Side-chain substitutions in a nanobody against Cupin

The starting design was a 120-residue nanobody that sat against its target, Cupin, mainly through its third complementarity-determining region (CDR3), with support from CDR1, CDR2 and the framework. All structures and binding outcomes described here were computed, and none was tested by experiment.

Target sequence: MAPRSESITGKSFDSPDETRRPFEKGRIDVITVGGLTFYRETLEPGWRWSEHVKPVVGGESCQRFHVKIFLAGRQRIRMDDGTEMEFGPGDVAIMHPGHDAWVVGEEPNVLIELADAVKQQG

Starting nanobody: EVQLVESGGGLVKPGGSLRLSCAASGFTLDGKDSAWFRQAPGKEREFVSAIYGDDRTTYADSVKGRFTISRDNAKNSLYLQMNSLRAEDTAVYYCAADKHRGSYDFYDYWGQGTLVTVSS

Structure prediction before any mutation:
Amino acid sequence: MAPRSESITGKSFDSPDETRRPFEKGRIDVITVGGLTFYRETLEPGWRWSEHVKPVVGGESCQRFHVKIFLAGRQRIRMDDGTEMEFGPGDVAIMHPGHDAWVVGEEPNVLIELADAVKQQG
Amino acid sequence: EVQLVESGGGLVKPGGSLRLSCAASGFTLDGKDSAWFRQAPGKEREFVSAIYGDDRTTYADSVKGRFTISRDNAKNSLYLQMNSLRAEDTAVYYCAADKHRGSYDFYDYWGQGTLVTVSS
Repeated sequence: MAPRSESITGKSFDSPDETRRPFEKGRIDVITVGGLTFYRETLEPGWRWSEHVKPVVGGESCQRFHVKIFLAGRQRIRMDDGTEMEFGPGDVAIMHPGHDAWVVGEEPNVLIELADAVKQQG
Repeated sequence: EVQLVESGGGLVKPGGSLRLSCAASGFTLDGKDSAWFRQAPGKEREFVSAIYGDDRTTYADSVKGRFTISRDNAKNSLYLQMNSLRAEDTAVYYCAADKHRGSYDFYDYWGQGTLVTVSS
């Protein structure tokens, strides 16, 4: 009989599989459920990729592709070409490689990322 | 049983060259992000170079123009060509690889390191 966990399964970020602090002003809660890995990121006011992440990972800008689902606080993104957008609760952002990002305002910025998010091809 | 195994370190004179290799087993490097880091005695580990799943590369300012990262998907291996070596390049070099994308560049897998000594 096929495993019954395959029909429905779930986890909570409040009981994460792991919590990481890979850079200053940031906490990442990790869950793996149904073969998919999700991150909940909590970024403190004053956080900026070029200040707090760049010293750890290097490079001139973040080169990761992101799909971000914002739950609280606000984040502003600047692409290498100078384009900027700002996101807040309820927003979904797709960020291509080549950007800097920072928390806006005095509230913590909380967002979810799906690991291995793949751009749908036409 | 996931492993990253570095090789190719050794003693070299300033101005010399070395090529580091990192063989991956238990997972596939193709389409994933990979990087080299180094740690000199008494110092914090520092970024050297990355190659992303889409083959774009980045380098620390201190190695730009001298080091080249590459990946051979058929051999499931990562390489670092180091030219014009300087005394300050002396360090243990670590291979790192990411299982997932979108994780703010923290790597899931790390090798045990290979020592590079640049000395007159």

Residues are numbered sequentially along each chain, without an antibody numbering scheme, and substitutions always refer to the binder. In the starting model, binder D33, D98 and D105 formed salt bridges with target R64, while binder H100 and R101 hydrogen-bonded to target D116. Binder Y104 lay against target F23, E41 and H66, and binder F106 against target R20, P22 and I28. CDR2 met target Q63 and P97. Each mutant was built on and compared with the best design so far, called the reference.

The binder with G102H, in CDR3, was predicted to bind about as avidly as the starting design. Glycine had only grazed the target, whereas histidine rested on target F65, D116 and A117 and hydrogen-bonded to the backbone of A117. Binder D33 meanwhile lost its packing on target R64. The added contacts brought no net benefit, and glycine was kept.

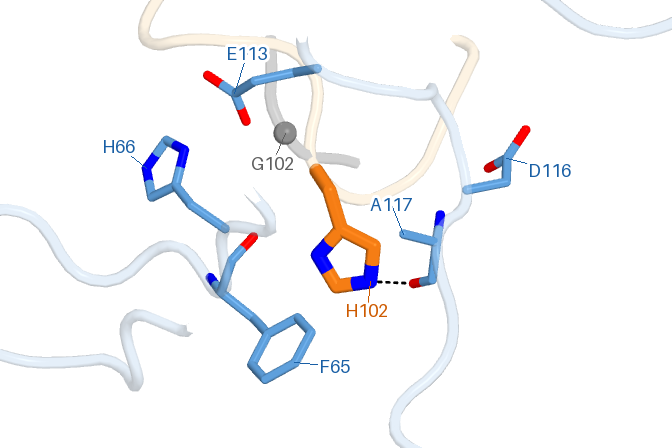
G102H, with the old residue in gray, the new one in orange, and target F65, H66, E113, D116 and A117 in blue. Dashes in these pictures mark polar contacts in a single prediction; a bond that most other predictions lack is treated as absent in the text.

Mutant K99H behaved in the models as a binder equivalent to the reference. Both side chains at this CDR3 position merely brushed target D116, so the exchange probably mattered little. Binder R56 lost a hydrogen bond to the target Q63 backbone without evident cost, and lysine stayed.

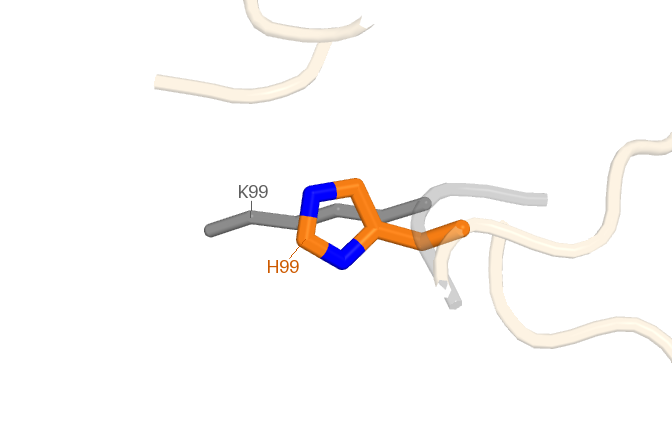
K99H, with no target residue near enough to be drawn.

For S103L, also in CDR3, the prediction was that binding worsened. Serine had fitted against Y39 on a target strand, but the leucine mutant could not be placed reliably on the target. The larger, branched side chain may have lacked room, and it was rejected.

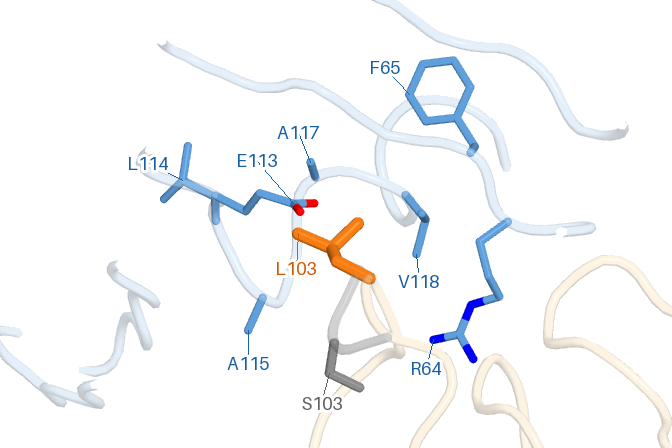
S103L with target R64, F65, E113, L114, A115, A117 and V118.

With S103G, computed binding came out stronger than for the reference. Glycine gave up the serine's packing and lay in light contact with target Y39, R64, F65, H66, E113 and L114. So many near neighbours suggested a confined site, best entered without a side chain. This mutant became the reference.

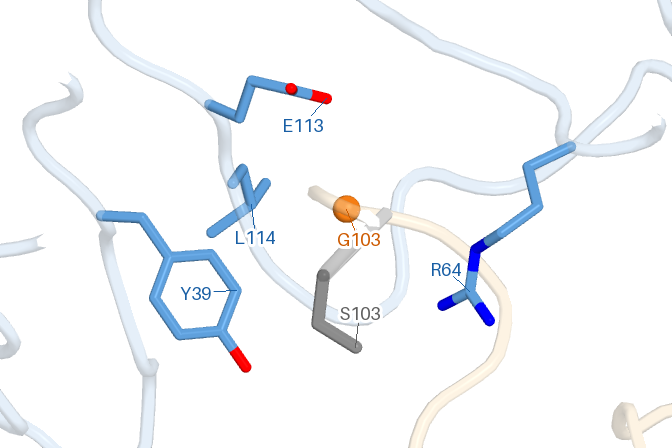
S103G with target Y39, R64, E113 and L114.

R101Y left predicted binding essentially where it was. Tyrosine preserved the hydrogen bond from the CDR3 backbone to target D116, added another between the two backbones and leaned on target V118. Losses elsewhere, including the contact of binder Y104 with target E41, may have offset these gains. Arginine was retained.

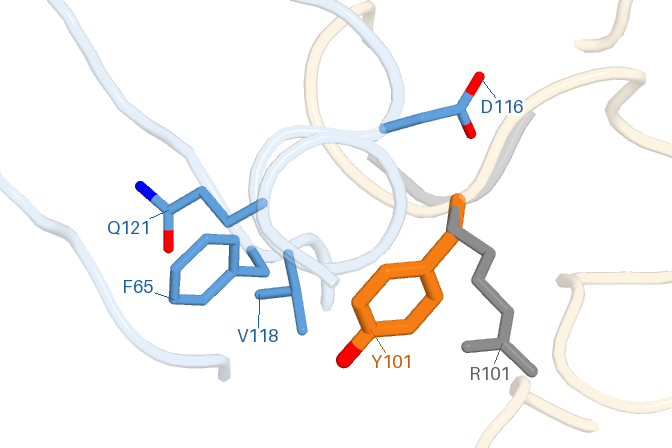
R101Y with target F65, D116, V118 and Q121.

The binder with G103M was expected to bind far less avidly than the reference. Glycine's light contacts gave way to a complex with no dependable arrangement, as had happened with leucine. Taken together, the variants implied that position 103 had little space for a side chain, and glycine stayed.

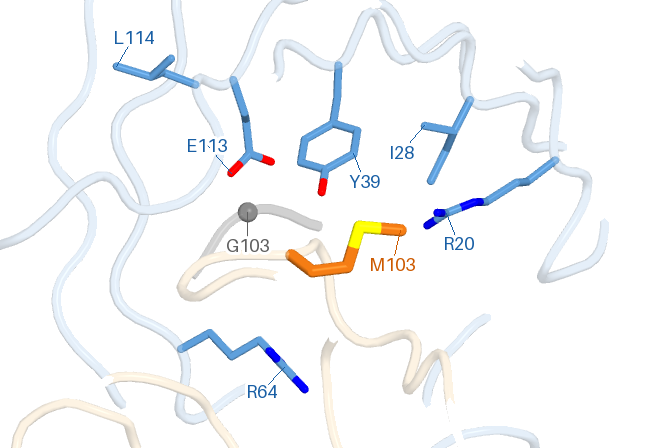
G103M with target R20, I28, Y39, R64, E113 and L114.

Mutant D33T, in CDR1, was modelled as roughly equivalent to the reference. Threonine gave up the salt bridge to target R64 and scarcely reached that residue. A new backbone hydrogen bond between binder G102 and target A115 may have helped to compensate. The substitution was not carried forward.

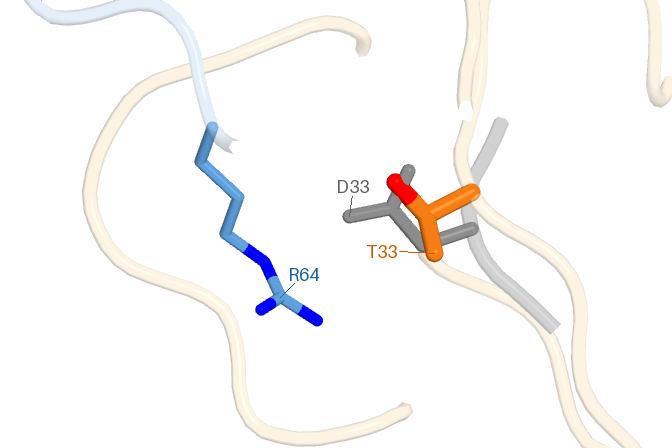
D33T beside target R64.

In the case of D105H, predicted binding worsened. This CDR3 aspartate had paired with target R64, hydrogen-bonded to target W49 and packed against the target's helical V53 and V57. Histidine made only a hydrogen bond to R64. A compact carboxylate apparently suited the site better than a mostly neutral ring, and aspartate was kept.

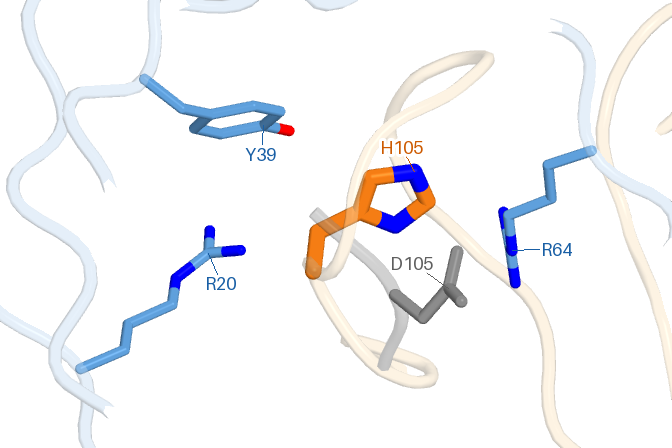
D105H with target R20, Y39 and R64, the old binder superimposed on the new pose.

With R101L, modelled binding came out weaker than for the reference. Leucine kept the backbone hydrogen bond to target D116 and added contact with target V118, much as tyrosine had done without penalty. The contacts did not explain the decline, and the mutant was set aside.

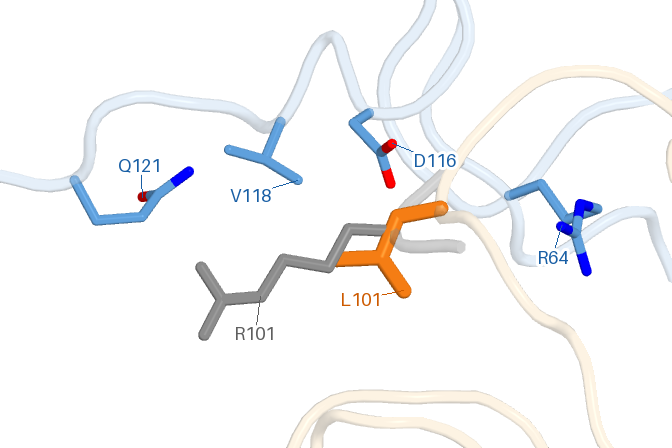
R101L with target R64, D116, V118 and Q121.

H100E, in CDR3, pushed predicted binding downward. Histidine had hydrogen-bonded to target Y39 and D116. Glutamate still lay against target A115 and D116, but lost those bonds and placed its negative charge beside that of D116. Repulsion was a likely contributor, and histidine remained.

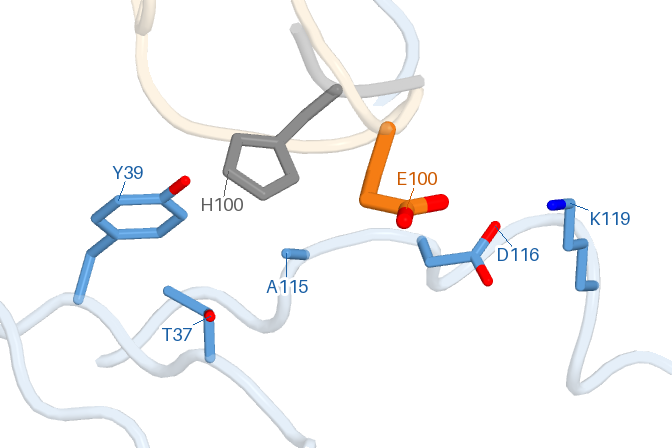
H100E with target T37, Y39, A115, D116 and K119.

The binder with Y104G was predicted to bind more avidly than the reference. Tyrosine had hydrogen-bonded to target R20 and covered target I28, Y39 and E41. Glycine surrendered all of this and made a backbone hydrogen bond to target R64, while binder H100 gained contact with target T37. Removing the ring may have let CDR3 settle more favorably as a whole. The double mutant S103G/Y104G became the reference.

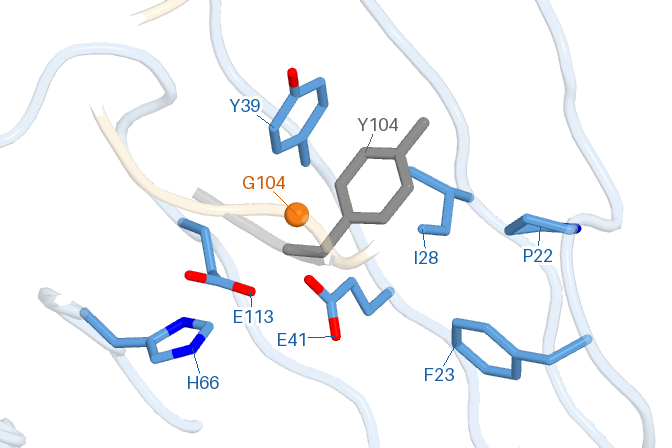
Y104G with target P22, F23, I28, Y39, E41, H66 and E113.

Mutant Y107V behaved computationally as a severely compromised binder. The CDR3 tyrosine had rested on V57 in a target helix, whereas valine made no consistent contact. Neighbouring binder F106 also lost its backbone hydrogen bond to target R64. The ring, which was kept, seemed both to reach the helix and to support the loop.

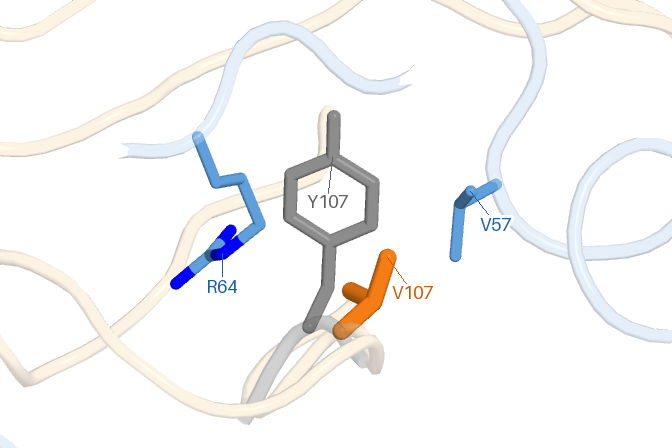
Y107V with target V57 and R64.

For R101V, the prediction was that binding held. Valine lost the contact that arginine now made with target V118, but its backbone remained hydrogen-bonded to target D116. Reliance on the main chain could account for the tolerance of valine and tyrosine, although leucine showed that the side chain still mattered. The reference was unchanged.

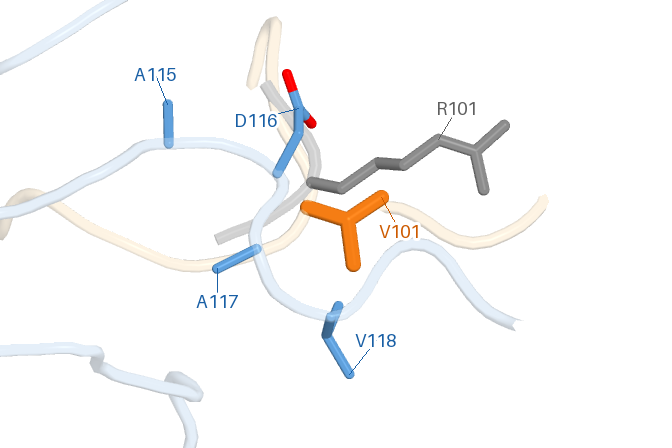
R101V with target A115, D116, A117 and V118.

With G53Y, in CDR2, computed binding came out stronger than for the reference. Glycine had made no lasting contact, whereas tyrosine lay against target F65, P97 and V118, a nonpolar patch well suited to an aromatic ring. Binder R101 also gained hydrogen bonds from its backbone to those of target A117 and V118, suggesting that the ring helped to steady this target loop. G53Y joined the two glycine substitutions in the reference.

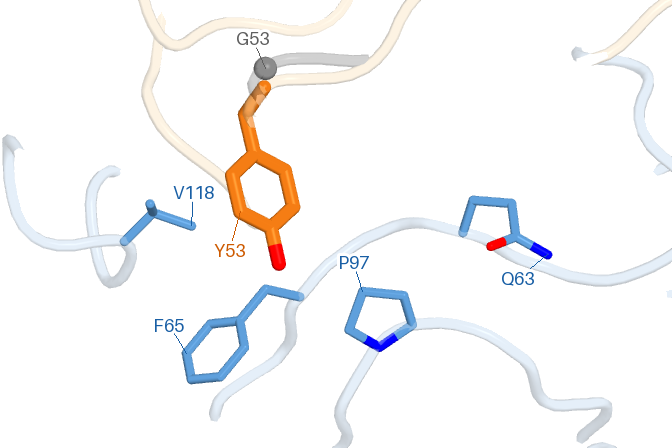
G53Y with target Q63, F65, P97 and V118.

H100E, made on this new reference, pushed predicted binding sharply downward. Glutamate preserved the packing on target T37 and A115, but again replaced a hydrogen bond to target D116 with a close approach of like charges. Binder Y53 and R56 also lost packing on target P97 and Q63, respectively. The repeated loss strengthened the case for repulsion, and histidine stayed.

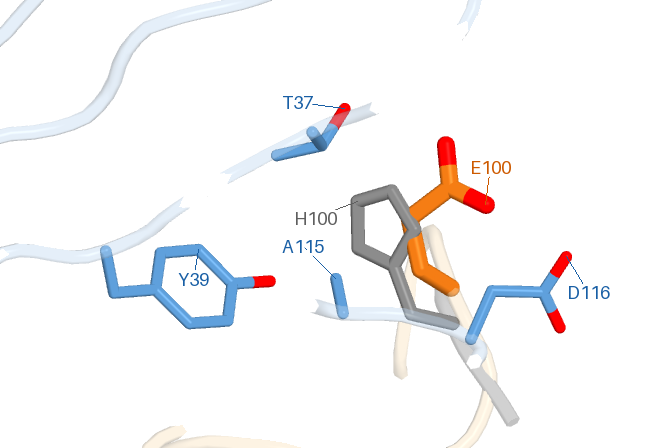
H100E with target T37, Y39, A115 and D116.

The binder with G104Q was expected to bind far less avidly than the reference. Glycine's backbone had by now formed a hydrogen bond to target E113. Glutamine lost it and lay on target I28 and Y39, as tyrosine once had, while binder R101 lost its backbone pairing with target A117 and V118. A sizeable side chain here probably displaced the loop, and glycine was retained.

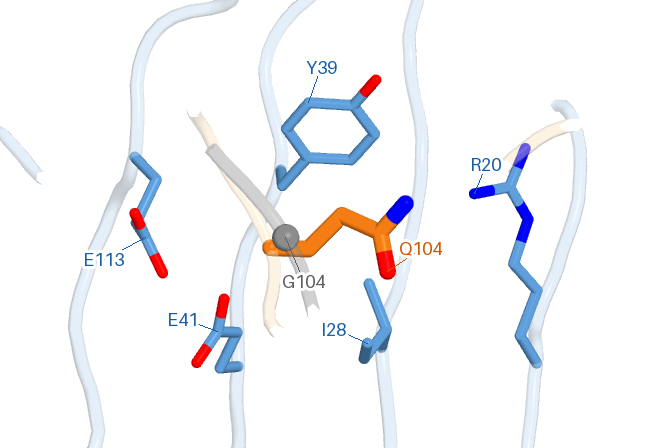
G104Q with target R20, I28, Y39, E41 and E113.

Mutant H100Y was modelled as a poorer binder than the reference. Tyrosine kept the packing on target T37, A115 and D116, but hydrogen-bonded to T37 instead of D116. Binder G102 also lost its backbone bond to target D116. Every replacement of H100 had broken its bond to that aspartate, which may explain why histidine remained preferable.

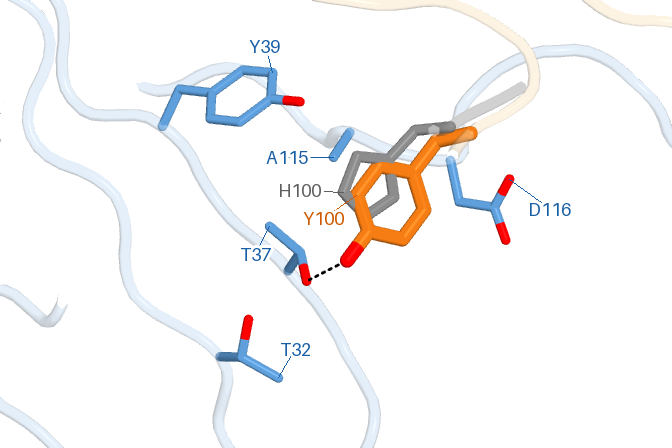
H100Y with target T32, T37, Y39, A115 and D116.

In the case of D33A, predicted binding worsened greatly. Alanine lost the salt bridge to target R64 and made no stable contact in its place. Binder D98 also lost its bridge to that arginine, and binder R101 its backbone pairing with target A117 and V118. Since threonine had been tolerated in an earlier reference, the cost may have reflected this wider disturbance or the changed background as well as the missing charge. Aspartate was kept.

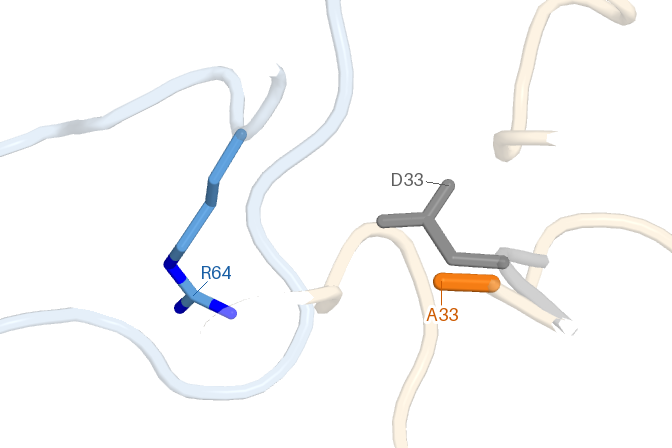
D33A beside target R64.

The best design overall was G53Y/S103G/Y104G. It was predicted to bind far better than the starting nanobody, although its interface was modelled with only moderate confidence.

Final nanobody: EVQLVESGGGLVKPGGSLRLSCAASGFTLDGKDSAWFRQAPGKEREFVSAIYYDDRTTYADSVKGRFTISRDNAKNSLYLQMNSLRAEDTAVYYCAADKHRGGGDFYDYWGQGTLVTVSS

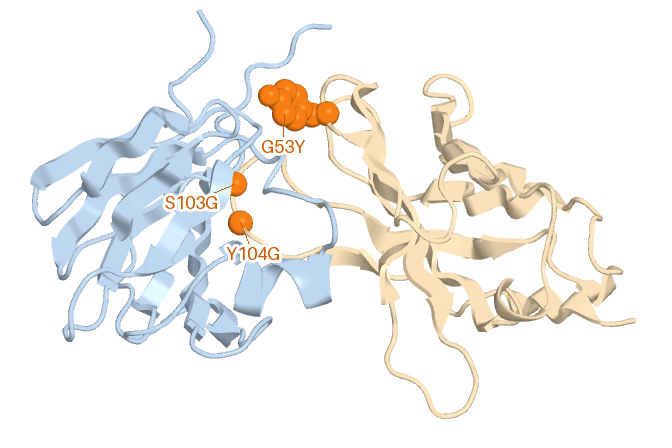
The final complex, with the target in pale blue, the binder in pale orange and the substituted positions 53, 103 and 104 as orange spheres.

For this target, the predictions favored a CDR3 that bound closely through its main chain. Glycine was preferred at binder positions 103 and 104, whose backbones finally bonded to target F65 and E113, while the backbone at 101 and 102 engaged target D116 to V118. Aromatic rings supplied packing around this stretch: binder Y53 on target F65, P97 and V118, binder Y107 on target V57, and binder F106, which was never varied, on target R20, P22, I28 and Y39.

Among polar residues, the predictions favored histidine at binder position 100 beside target D116, and aspartate at 105 near target W49. Binder D33 and the untested D98 paired with target R64, although threonine had sufficed at 33 in one background. Positions 99, 101 and 102 accepted some substitutions without benefit. The changes to avoid were bulk at 103 or 104, glutamate or tyrosine at 100, leucine at 101, histidine at 105, valine at 107 and alanine at 33.